User: What is the target, and where does the binder sit?

Advisor: It is an Actinomycetes transcriptional regulator with an XRE-family helix-turn-helix domain. The site combines helices, beta strands and neighboring loops.

User: Here is the target: MAPVSPTVAAWALGLRVRDKREEAGLSGAAAAKRIGIAAAYLSDVERGKKNLSADRLEVLIEVYDFHEDEAEELRSLREQATRRGWWNKYTAIFSTELLRFFGFEHGADSIHTYDSDLVNGLLQTEDYARAIIESGSPNVRLAEVDRRVAARLTRQKRLTDDPPLHIVSIMSEAALRQQIGGPRVLAGQLMHLERMIETMPESLSLQIVPFEATGHHAMGGSSFHLMSFPSGQLPTLLWQETVTSTQLISDQITVREYSLAHAEATKCALSREDSLQLIRDAYKRL

And the starting minibinder, 89 residues long: MDDLDLAFAFIDFAERSEDPRYRYLGRQFLRLVNRAILYSYDFGEFRRFARDLADIFRDKPDVDEARRIYRRARRFVYDEIDRFRRRRR

Structure prediction before any mutation:
């Protein structure tokens, strides 16, 4: 079972509230008036950005006429949303959106990734991660590098949980060739991938799209994460980064397009066995 | 891709419905389809569920029957996800 995440709990509560309201045909404005809260506040609650007080939740349960079993689930989700996650000590370093991503990732049970030119952060060695963080932005002060590396390594603890976070990773061959941190650092990173594939088959499925592949729609876009959650009622979320922006996307039409792109990239990729051999060949050349 | 075409047709129909119960169900089905795509399995049984839903909407809908079919499709998809997590390939 994935660990409790207050971020996921707040979002799950908001989604349940929004779905119930829309099923009943209530506008956000009408519902907010009946509950006795601002419409903007209800909107933030429905998007998982704010948590209801216990008193406001009880009023909402009555207004929406939730069945008692449903009401107990909502109370549990609200309580879980009050908890703190490991990312809460990093609010001075990371944006609100990145902290939300850490929270969603923490509560995910599986993640599908496409990585166009870098090894995914969940799969990085400390040395590789440090090299990226040191080179990544002129705004990162040297004193912050250690804390940013620590945060990335903390994210990776999900890979050794029981049960572990499941990662289905499609990675371009470019990530095996870009000598982040120099050839020794890259070689150590690639040997680490080999070790993970061999020792963590229930956590990691990794396939490489080789340079010889004739194209797929994901090649034209940035790297992305599709996060799925233990509750069957929670939709898949998309996380993507560009040089100037980060986005957590819940629009399911957009999620569909990225899900299809991931599936197509998978068809263009080498088998898991051939991908492992390509990784071996790559580090032997270094 | 025929299985996904049927699912997409149902979603489009449901999202355009004047009945909010069908719009809600369309959103739930879209969420389910997105999970199914990520596991890249043979969706022959999922296609059958999608066809049953489309037929119900064509024949002037019984929302309770549509909900039952959706719940069966949901169980099928989550069983396949559990099998995927246990398998090695």
């Amino acid at each position: 079972m994935a660990p409790v995440s207050p971020t996921v709990a707040a979002w799950a509560l908001g989604l349940r509230v929004r779905d119930k309201r829309e099923e009943a045909g209530l506008s956000g404005a009408a519902a907010a008036k009946r509950i006795g809260i601002a419409a903007a506040y209800l909107s933030d609650v429905e998007r998982g950005k704010k948590n209801l007080s216990a008193d406001r939740l009880e009023v909402l349960i009555e207004v929406y006429d939730f069945h008692e079993d449903e009401a107990e689930e909502l109370r549990s989700l609200r309580e879980q949303a009050t908890r703190r996650g490991w990312w809460n000590k990093y609010t001075a370093i990371f944006s609100t959106e990145l902290l939300r991503f850490f929270g969603f990732e923490h509560g995910a049970d599986s993640i599908h990734t496409y990585d166009s030119d870098l090894v995914n952060g969940l799969l990085q060695t400390e040395d590789y991660a440090r090299a990226i963080i040191e080179s990544g932005s002129p705004n990162v002060r040297l004193a912050e590098v250690d804390r940013r590396v620590a945060a990335r390594l903390t994210r990776q603890k999900r890979l050794t949980d029981d049960p572990p976070l499941h990662i289905v990773s499609i990675m371009s061959e470019a990530a095996l060739r870009q000598q982040i941190g120099g050839p020794r650092v890259l070689a150590g990173q690639l040997m680490h991938l080999e070790r993970m594939i061999e020792t963590m088959p229930e956590s990691l499925s990794l396939q490489i799209v080789p340079f010889e592949a004739t194209g797929h729609h994901a090649m034209g876009g940035s790297s992305f994460h599709l996060m799925s959650f233990p509750s069957g009622q929670l939709p898949t979320l998309l996380w993507q980064e560009t040089v100037t922006s980060t986005q957590l996307i819940s629009d399911q039409i957009t999620v569909r397009e990225y899900s299809l792109a991931h599936a197509e990239a998978t068809k263009c990729a080498l088998s898991r066995e051939d991908s492992l051999q390509l990784i071996r060949d790559a580090y032997k050349r270094l | 891709m025929d299985d996904l075409d049927l699912a997409f047709a149902f979603i489009d129909f449901a999202e355009r419905s004047e009945d909010p119960r069908y719009r809600y169900l369309g959103r739930q089905f879209l969420r389910l389809v997105n999970r199914a795509i990520l596991y890249s399995y043979d969706f022959g049984e999922f296609r059958r569920f999608a066809r049953d839903l489309a037929d119900i909407f064509r024949d002037k809908p019984d929302v309770d029957e549509a909900r039952r079919i959706y719940r069966r499709a949901r169980r099928f998809v989550y069983d396949e996800i559990d099998r995927f997590r246990r398998r090695r390939r």

How are the designs judged?

Advisor: Structures and outcomes are all computed, not measured, with each effect coming from a comparison of predicted interfaces. Every design mutates the reference, the best binder so far, and is compared with it.

User: What do Leu30→Val, Tyr78→Ile and Arg85→Glu do?

Advisor: They are predicted to destabilize the complex greatly. In the reference, helix 2's Leu30 rests against the target's Gln252, Ile253 and Arg256. On helix 4, Tyr78 hydrogen-bonds to the target's Gly232 backbone and Arg85 pairs with its Asp109. The mutant cannot be placed reliably, so the cause stays open.

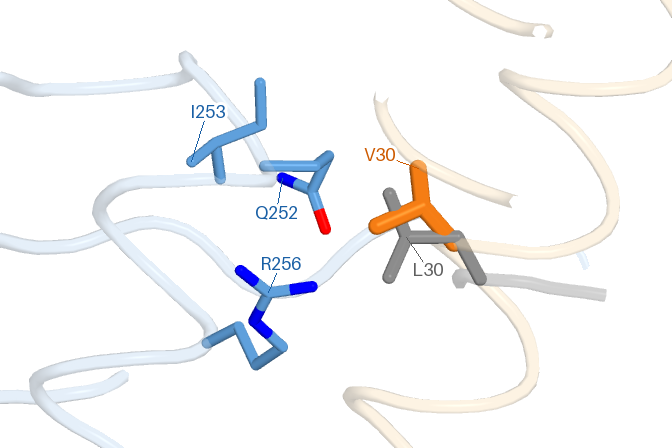
Leu30→Val beside the target's Gln252, Ile253 and Arg256, with the old side chain gray, the new one orange and target residues blue. These views use one predicted model apiece and draw its polar contacts as dashes; the description keeps to bonds found in a majority of the models.

User: And Tyr24→Arg, Gln28→His and Arg31→Asn, in helix 2?

Advisor: These are predicted to be tolerated, leaving the reference in place. Asn31 keeps the contacts with the target's Pro235 and Gln252 but loses the salt bridge to its Asp19, which position 28 still only grazes. Arg24 gains a bridge to the target's Glu23, perhaps compensating.

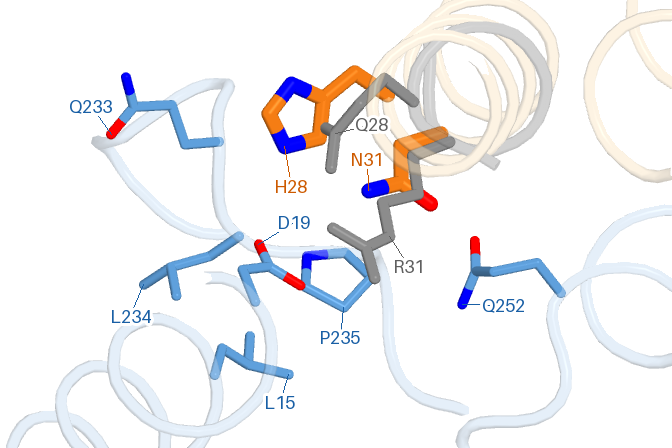
Arg31→Asn and Gln28→His near the target's Asp19, Pro235 and Gln252.

User: What about Leu4→Ala with Arg85→Glu?

Advisor: The pair is predicted to diminish binding. Helix 1's Leu4 only brushes the target's Leu260, and alanine loses even that. Glu85 gives up the bridge to the target's Asp109 and may be repelled by it, though either mutation could be responsible.

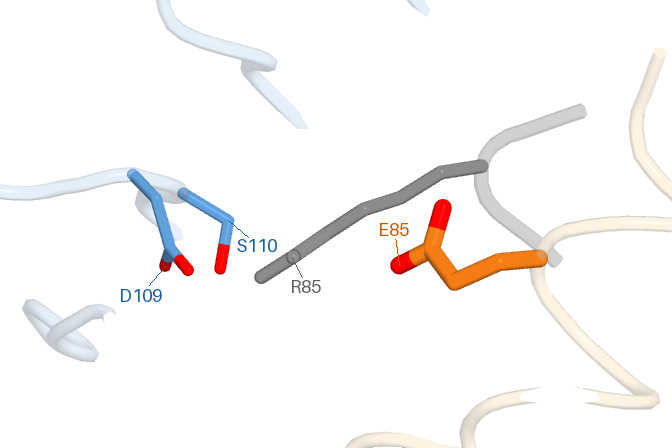
Arg85→Glu near the target's Asp109 and Ser110.

User: How do Ile37→Trp, Leu38→Trp and Arg85→Gln fare?

Advisor: The combination is predicted to be severely damaging. Helix 2's Ile37 normally lies against the target's Ser259 and Leu260, and Leu38 against its His112, Leu226 and Ser259. Two tryptophans may be too bulky here, but no dependable arrangement emerges to check this.

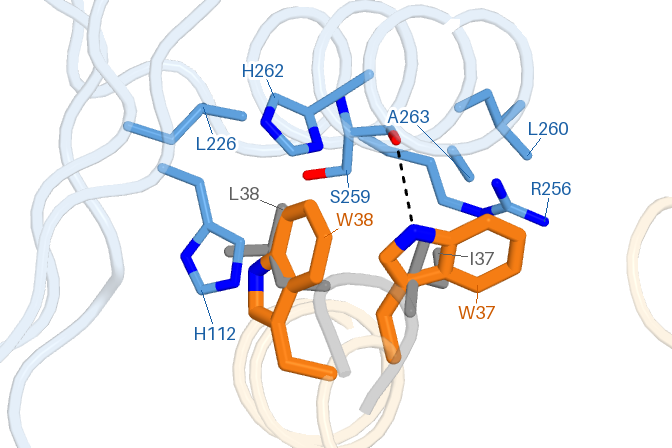
Leu38→Trp and Ile37→Trp among the target's His112, Leu226, Ser259 and Leu260.

User: What happens with Tyr24→Val and Gln28→Asp?

Advisor: They are predicted to stabilize the complex, making this the new reference. Tyr24 leans on the target's Asp19, whereas the smaller valine meets its Glu22 and Glu23. Asp28 puts a negative charge near that same Asp19, normally unfavorable, so the contacts do not readily explain the gain.

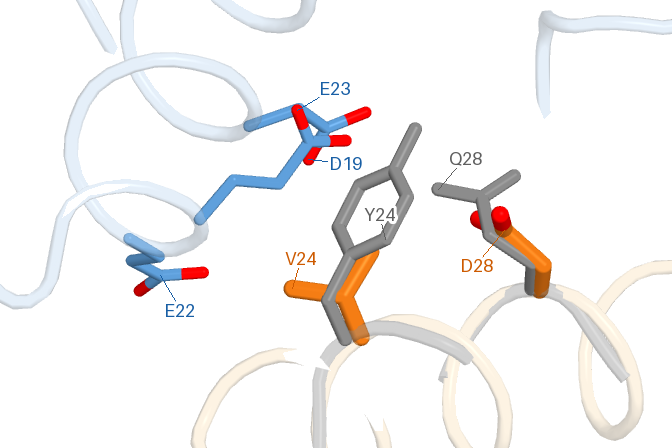
Tyr24→Val and Gln28→Asp by the target's Asp19, Glu22 and Glu23.

User: And Arg35→Leu with Ala36→Phe, in helix 2?

Advisor: This design is predicted to boost binding, and both mutations carry forward. Arg35 bridges to the target's Asp109 and hydrogen-bonds to its Phe229 backbone. Leucine merely skims the target's Ser228 and Thr236, and position 36 has no lasting contact either way. The benefit may be indirect: the binder's Asn34, Tyr41 and Arg74 gain contacts with the target's Ser259, Thr266 and Ser231, respectively.

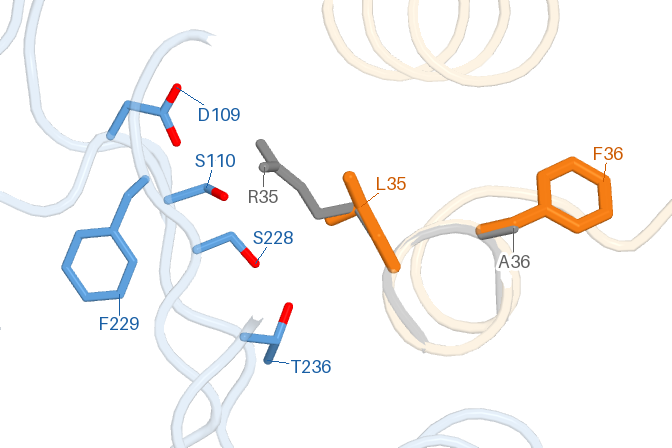
Arg35→Leu and Ala36→Phe near the target's Asp109, Ser228, Phe229 and Thr236.

User: What comes of Arg27→His and Leu30→Tyr?

Advisor: Together they are predicted to destabilize the complex sharply. Helix 2's Arg27 forms a salt bridge with the target's Asp19, which the shorter, mostly neutral histidine loses. Tyr30 still meets the target's Gln252 and Ile253 and adds Arg256, though its bulk may shift the helix. Their shares cannot be separated.

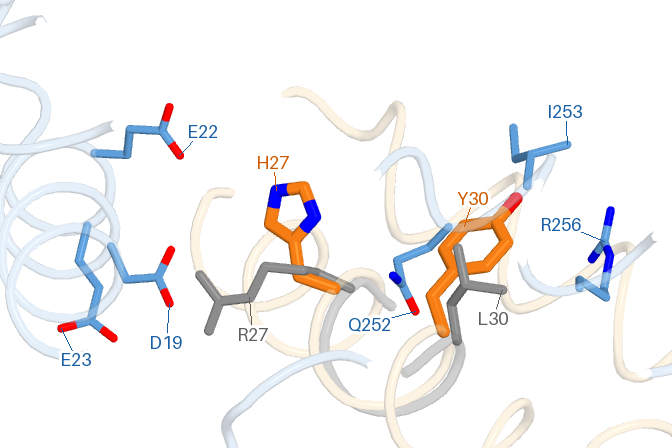
Leu30→Tyr and Arg27→His with the target's Asp19, Gln252, Ile253 and Arg256.

User: How about Met1→Arg and Phe8→Pro?

Advisor: They are predicted to diminish binding greatly. Met1, at the binder's tip, and Phe8, in helix 1, both cover the target's Leu260, with Phe8 also meeting its Arg256. Those contacts disappear, and Arg1 just grazes the target's Lys267. Proline may also disrupt the helix.

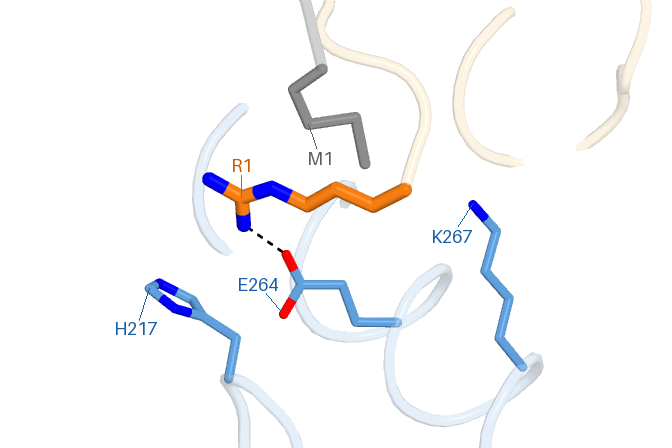
Met1→Arg near the target's His217, Glu264 and Lys267, with the old binder laid onto the new pose.

User: And Phe8→Trp with Tyr39→Asn?

Advisor: This pairing is predicted to be highly damaging. Trp8 keeps the target's Arg256 but loses Leu260. At the end of helix 2, Tyr39 hydrogen-bonds to the target's Ser110 and lies against its His112, while asparagine hardly reaches His112 and drops the bond. Either loss could matter.

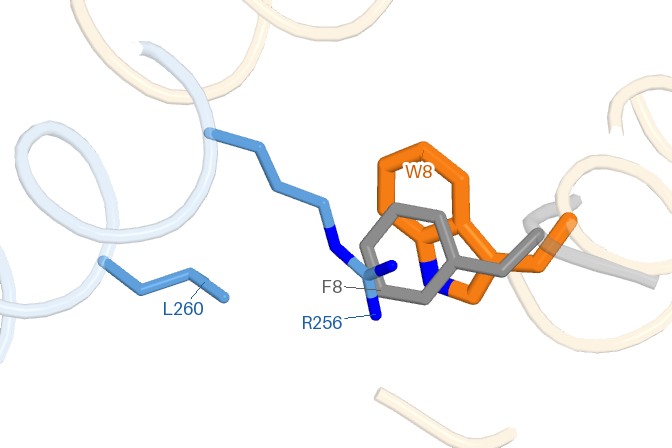
Phe8→Trp beside the target's Arg256 and Leu260.

User: What do Tyr39→Glu and Tyr78→Glu do?

Advisor: Swapping both tyrosines is predicted to destabilize the complex severely. Glu39 makes only glancing contact with the target's Ser110 and His112, and Glu78 loses the hydrogen bond to its Gly232 backbone. Glutamate probably replaces neither the ring's surface nor the hydroxyl's ability to donate a hydrogen bond.

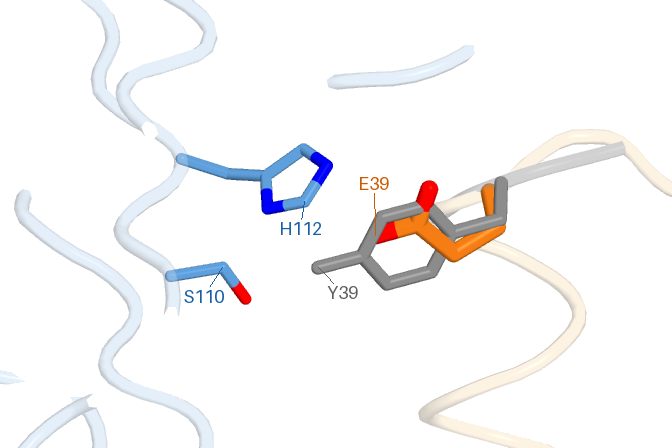
Tyr39→Glu by the target's Ser110 and His112.

User: What about Arg27→Lys, Asn34→Trp and Tyr39→Gln?

Advisor: The trio is predicted to diminish binding drastically. Asn34, midway along helix 2, normally hydrogen-bonds to both the side chain and backbone of the target's Gln252, which tryptophan is unlikely to mimic. Arg27's bridge and Tyr39's bond are also at stake, and the model settles on no trustworthy placement.

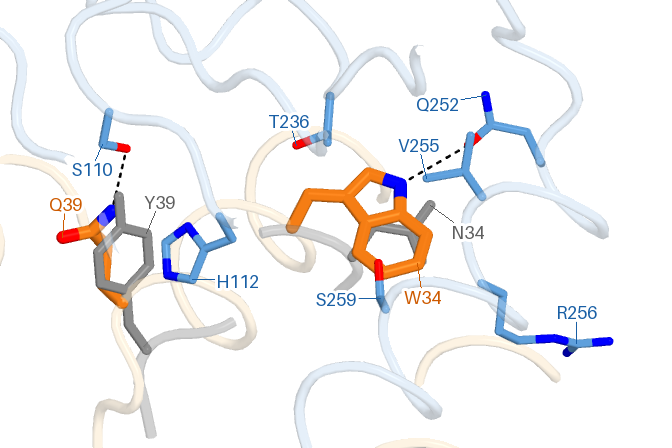
Asn34→Trp and Tyr39→Gln near the target's Ser110, His112, Gln252 and Arg256.

User: And Ile37→Leu, Leu38→Met and Tyr41→Met?

Advisor: They are predicted to be damaging. Leu37 retains the target's Ser259 and Leu260, and Met38 keeps most of leucine's partners, trading the target's His262 for Thr236. Met41, in the following loop, loses the target's Thr266, and the binder's Arg31 loses its bridge to the target's Asp19. Small shifts in fit may add up.

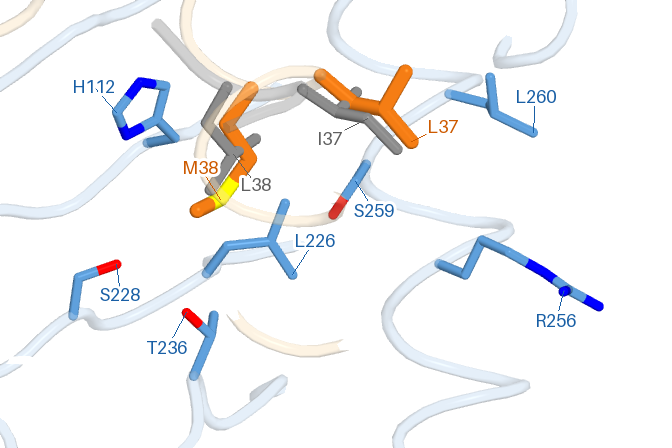
Leu38→Met and Ile37→Leu among the target's His112, Leu226, Ser259 and Leu260.

User: How do Tyr41→Ser, Arg85→His and Arg88→Asn fare?

Advisor: This set is predicted to be advantageous and becomes the reference. Ser41 lets go of the target's Thr266, and His85 of its Asp109 and His166, so those contacts appear dispensable. Near the end of helix 4, Arg88 has no steady partner, but Asn88 meets the target's His166 and forms a backbone-to-backbone hydrogen bond with its Glu202. The binder's Arg74 and Tyr78 now engage the target's Gln233 and Pro230, suggesting a better-seated helix, though no single mutation can be credited.

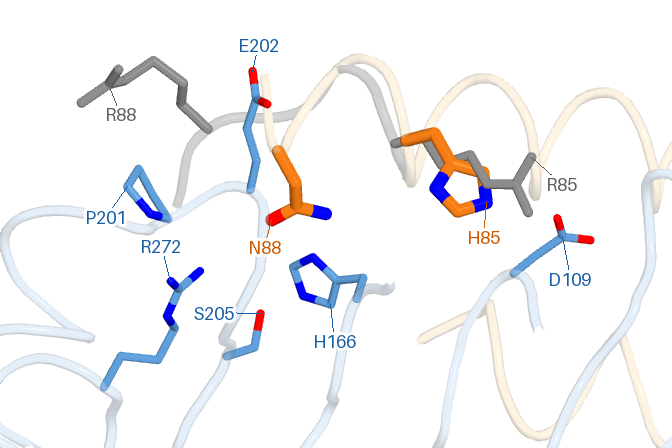
Arg88→Asn and Arg85→His near the target's Asp109, His166 and Glu202, with the old binder laid onto the new pose.

User: What happens with Leu35→Asn and Tyr78→Gln?

Advisor: They are predicted to destabilize the complex greatly. Asn35 gains hydrogen bonds to the target's Gly232, Leu234 and Thr236, and Gln78 also bonds to Gly232. But Tyr78's contact with the target's Pro230 goes, as does the bond from the binder's Arg74 to the target's Gln233. Polar groups pay to shed water, so the new bonds may not repay the lost packing.

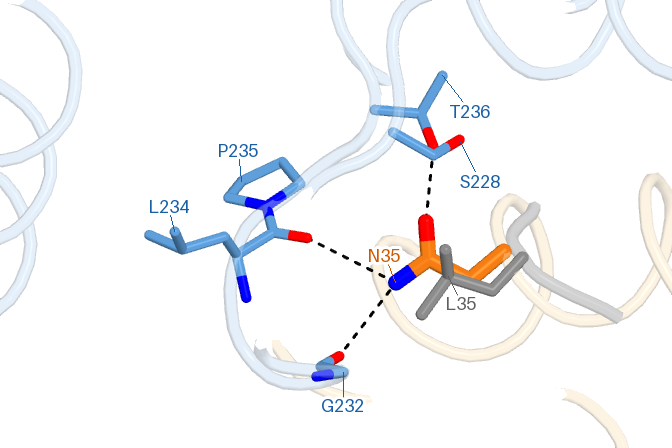
Leu35→Asn by the target's Gly232, Leu234 and Thr236.

User: And Arg74→His, Ile81→Leu and Phe84→Val, in helix 4?

Advisor: These are predicted to diminish binding. Leu81 still rests on the target's Pro230, but His74 loses the bond to its Gln233, and Val84 no longer reaches its His166 and Val168. The shorter side chains at 74 and 84 are the likelier causes.

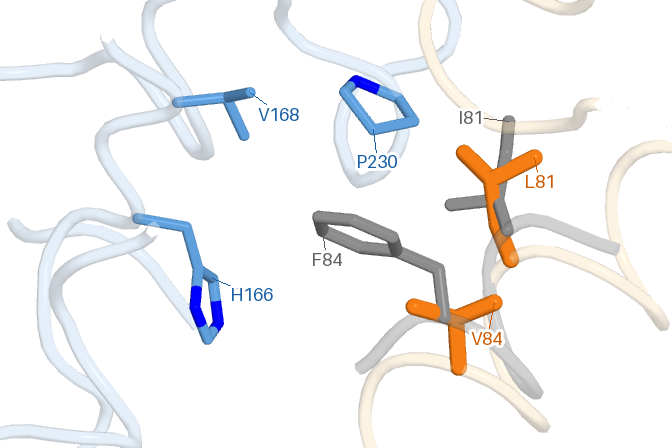
Phe84→Val and Ile81→Leu with the target's His166, Val168 and Pro230.

User: Which design is best overall?

Advisor: The one combining Tyr24→Val, Gln28→Asp, Arg35→Leu, Ala36→Phe, Tyr41→Ser, Arg85→His and Arg88→Asn. It is predicted to bind far better than the start, with a confidently modelled interface.

Its sequence is: MDDLDLAFAFIDFAERSEDPRYRVLGRDFLRLVNLFILYSSDFGEFRRFARDLADIFRDKPDVDEARRIYRRARRFVYDEIDRFHRRNR

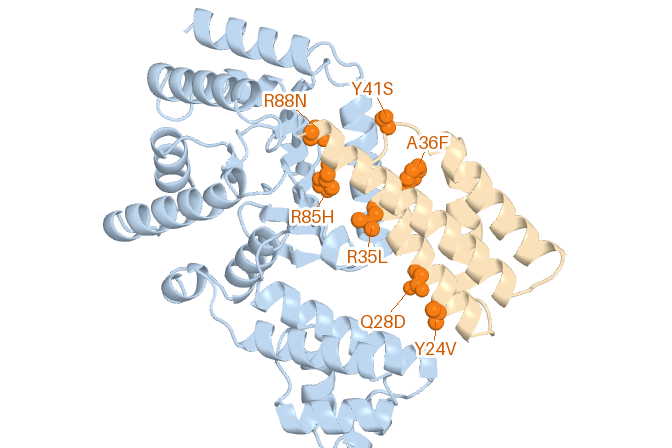
The whole final complex, target pale blue and binder pale orange, with side chains that differ from the start as orange spheres.

User: So what does this target want from a binder?

Advisor: With mutations always grouped, individual preferences are inferences. The predictions favor an interface centered on helix 2: arginine at 27 for the target's Asp19 and Glu23, asparagine at 34 for its Gln252, medium aliphatic side chains at 30, 37 and 38, and tyrosine at 39 for its Ser110 and His112.

On the flanks, they favor Met1 and Phe8 over the target's Leu260, Arg74 reaching its Gln233, Tyr78 and Ile81 on its Pro230, and Phe84 and Asn88 by its His166. Positions 24, 28, 35, 36, 41 and 85 can change, and salt bridges to the target's Asp109 are optional.

They disfavor tryptophan at 8, 34, 37 or 38, proline in helix 1, glutamate at 85, and trading the aromatic rings at 39, 78 or 84 for smaller side chains, even when new hydrogen bonds appear.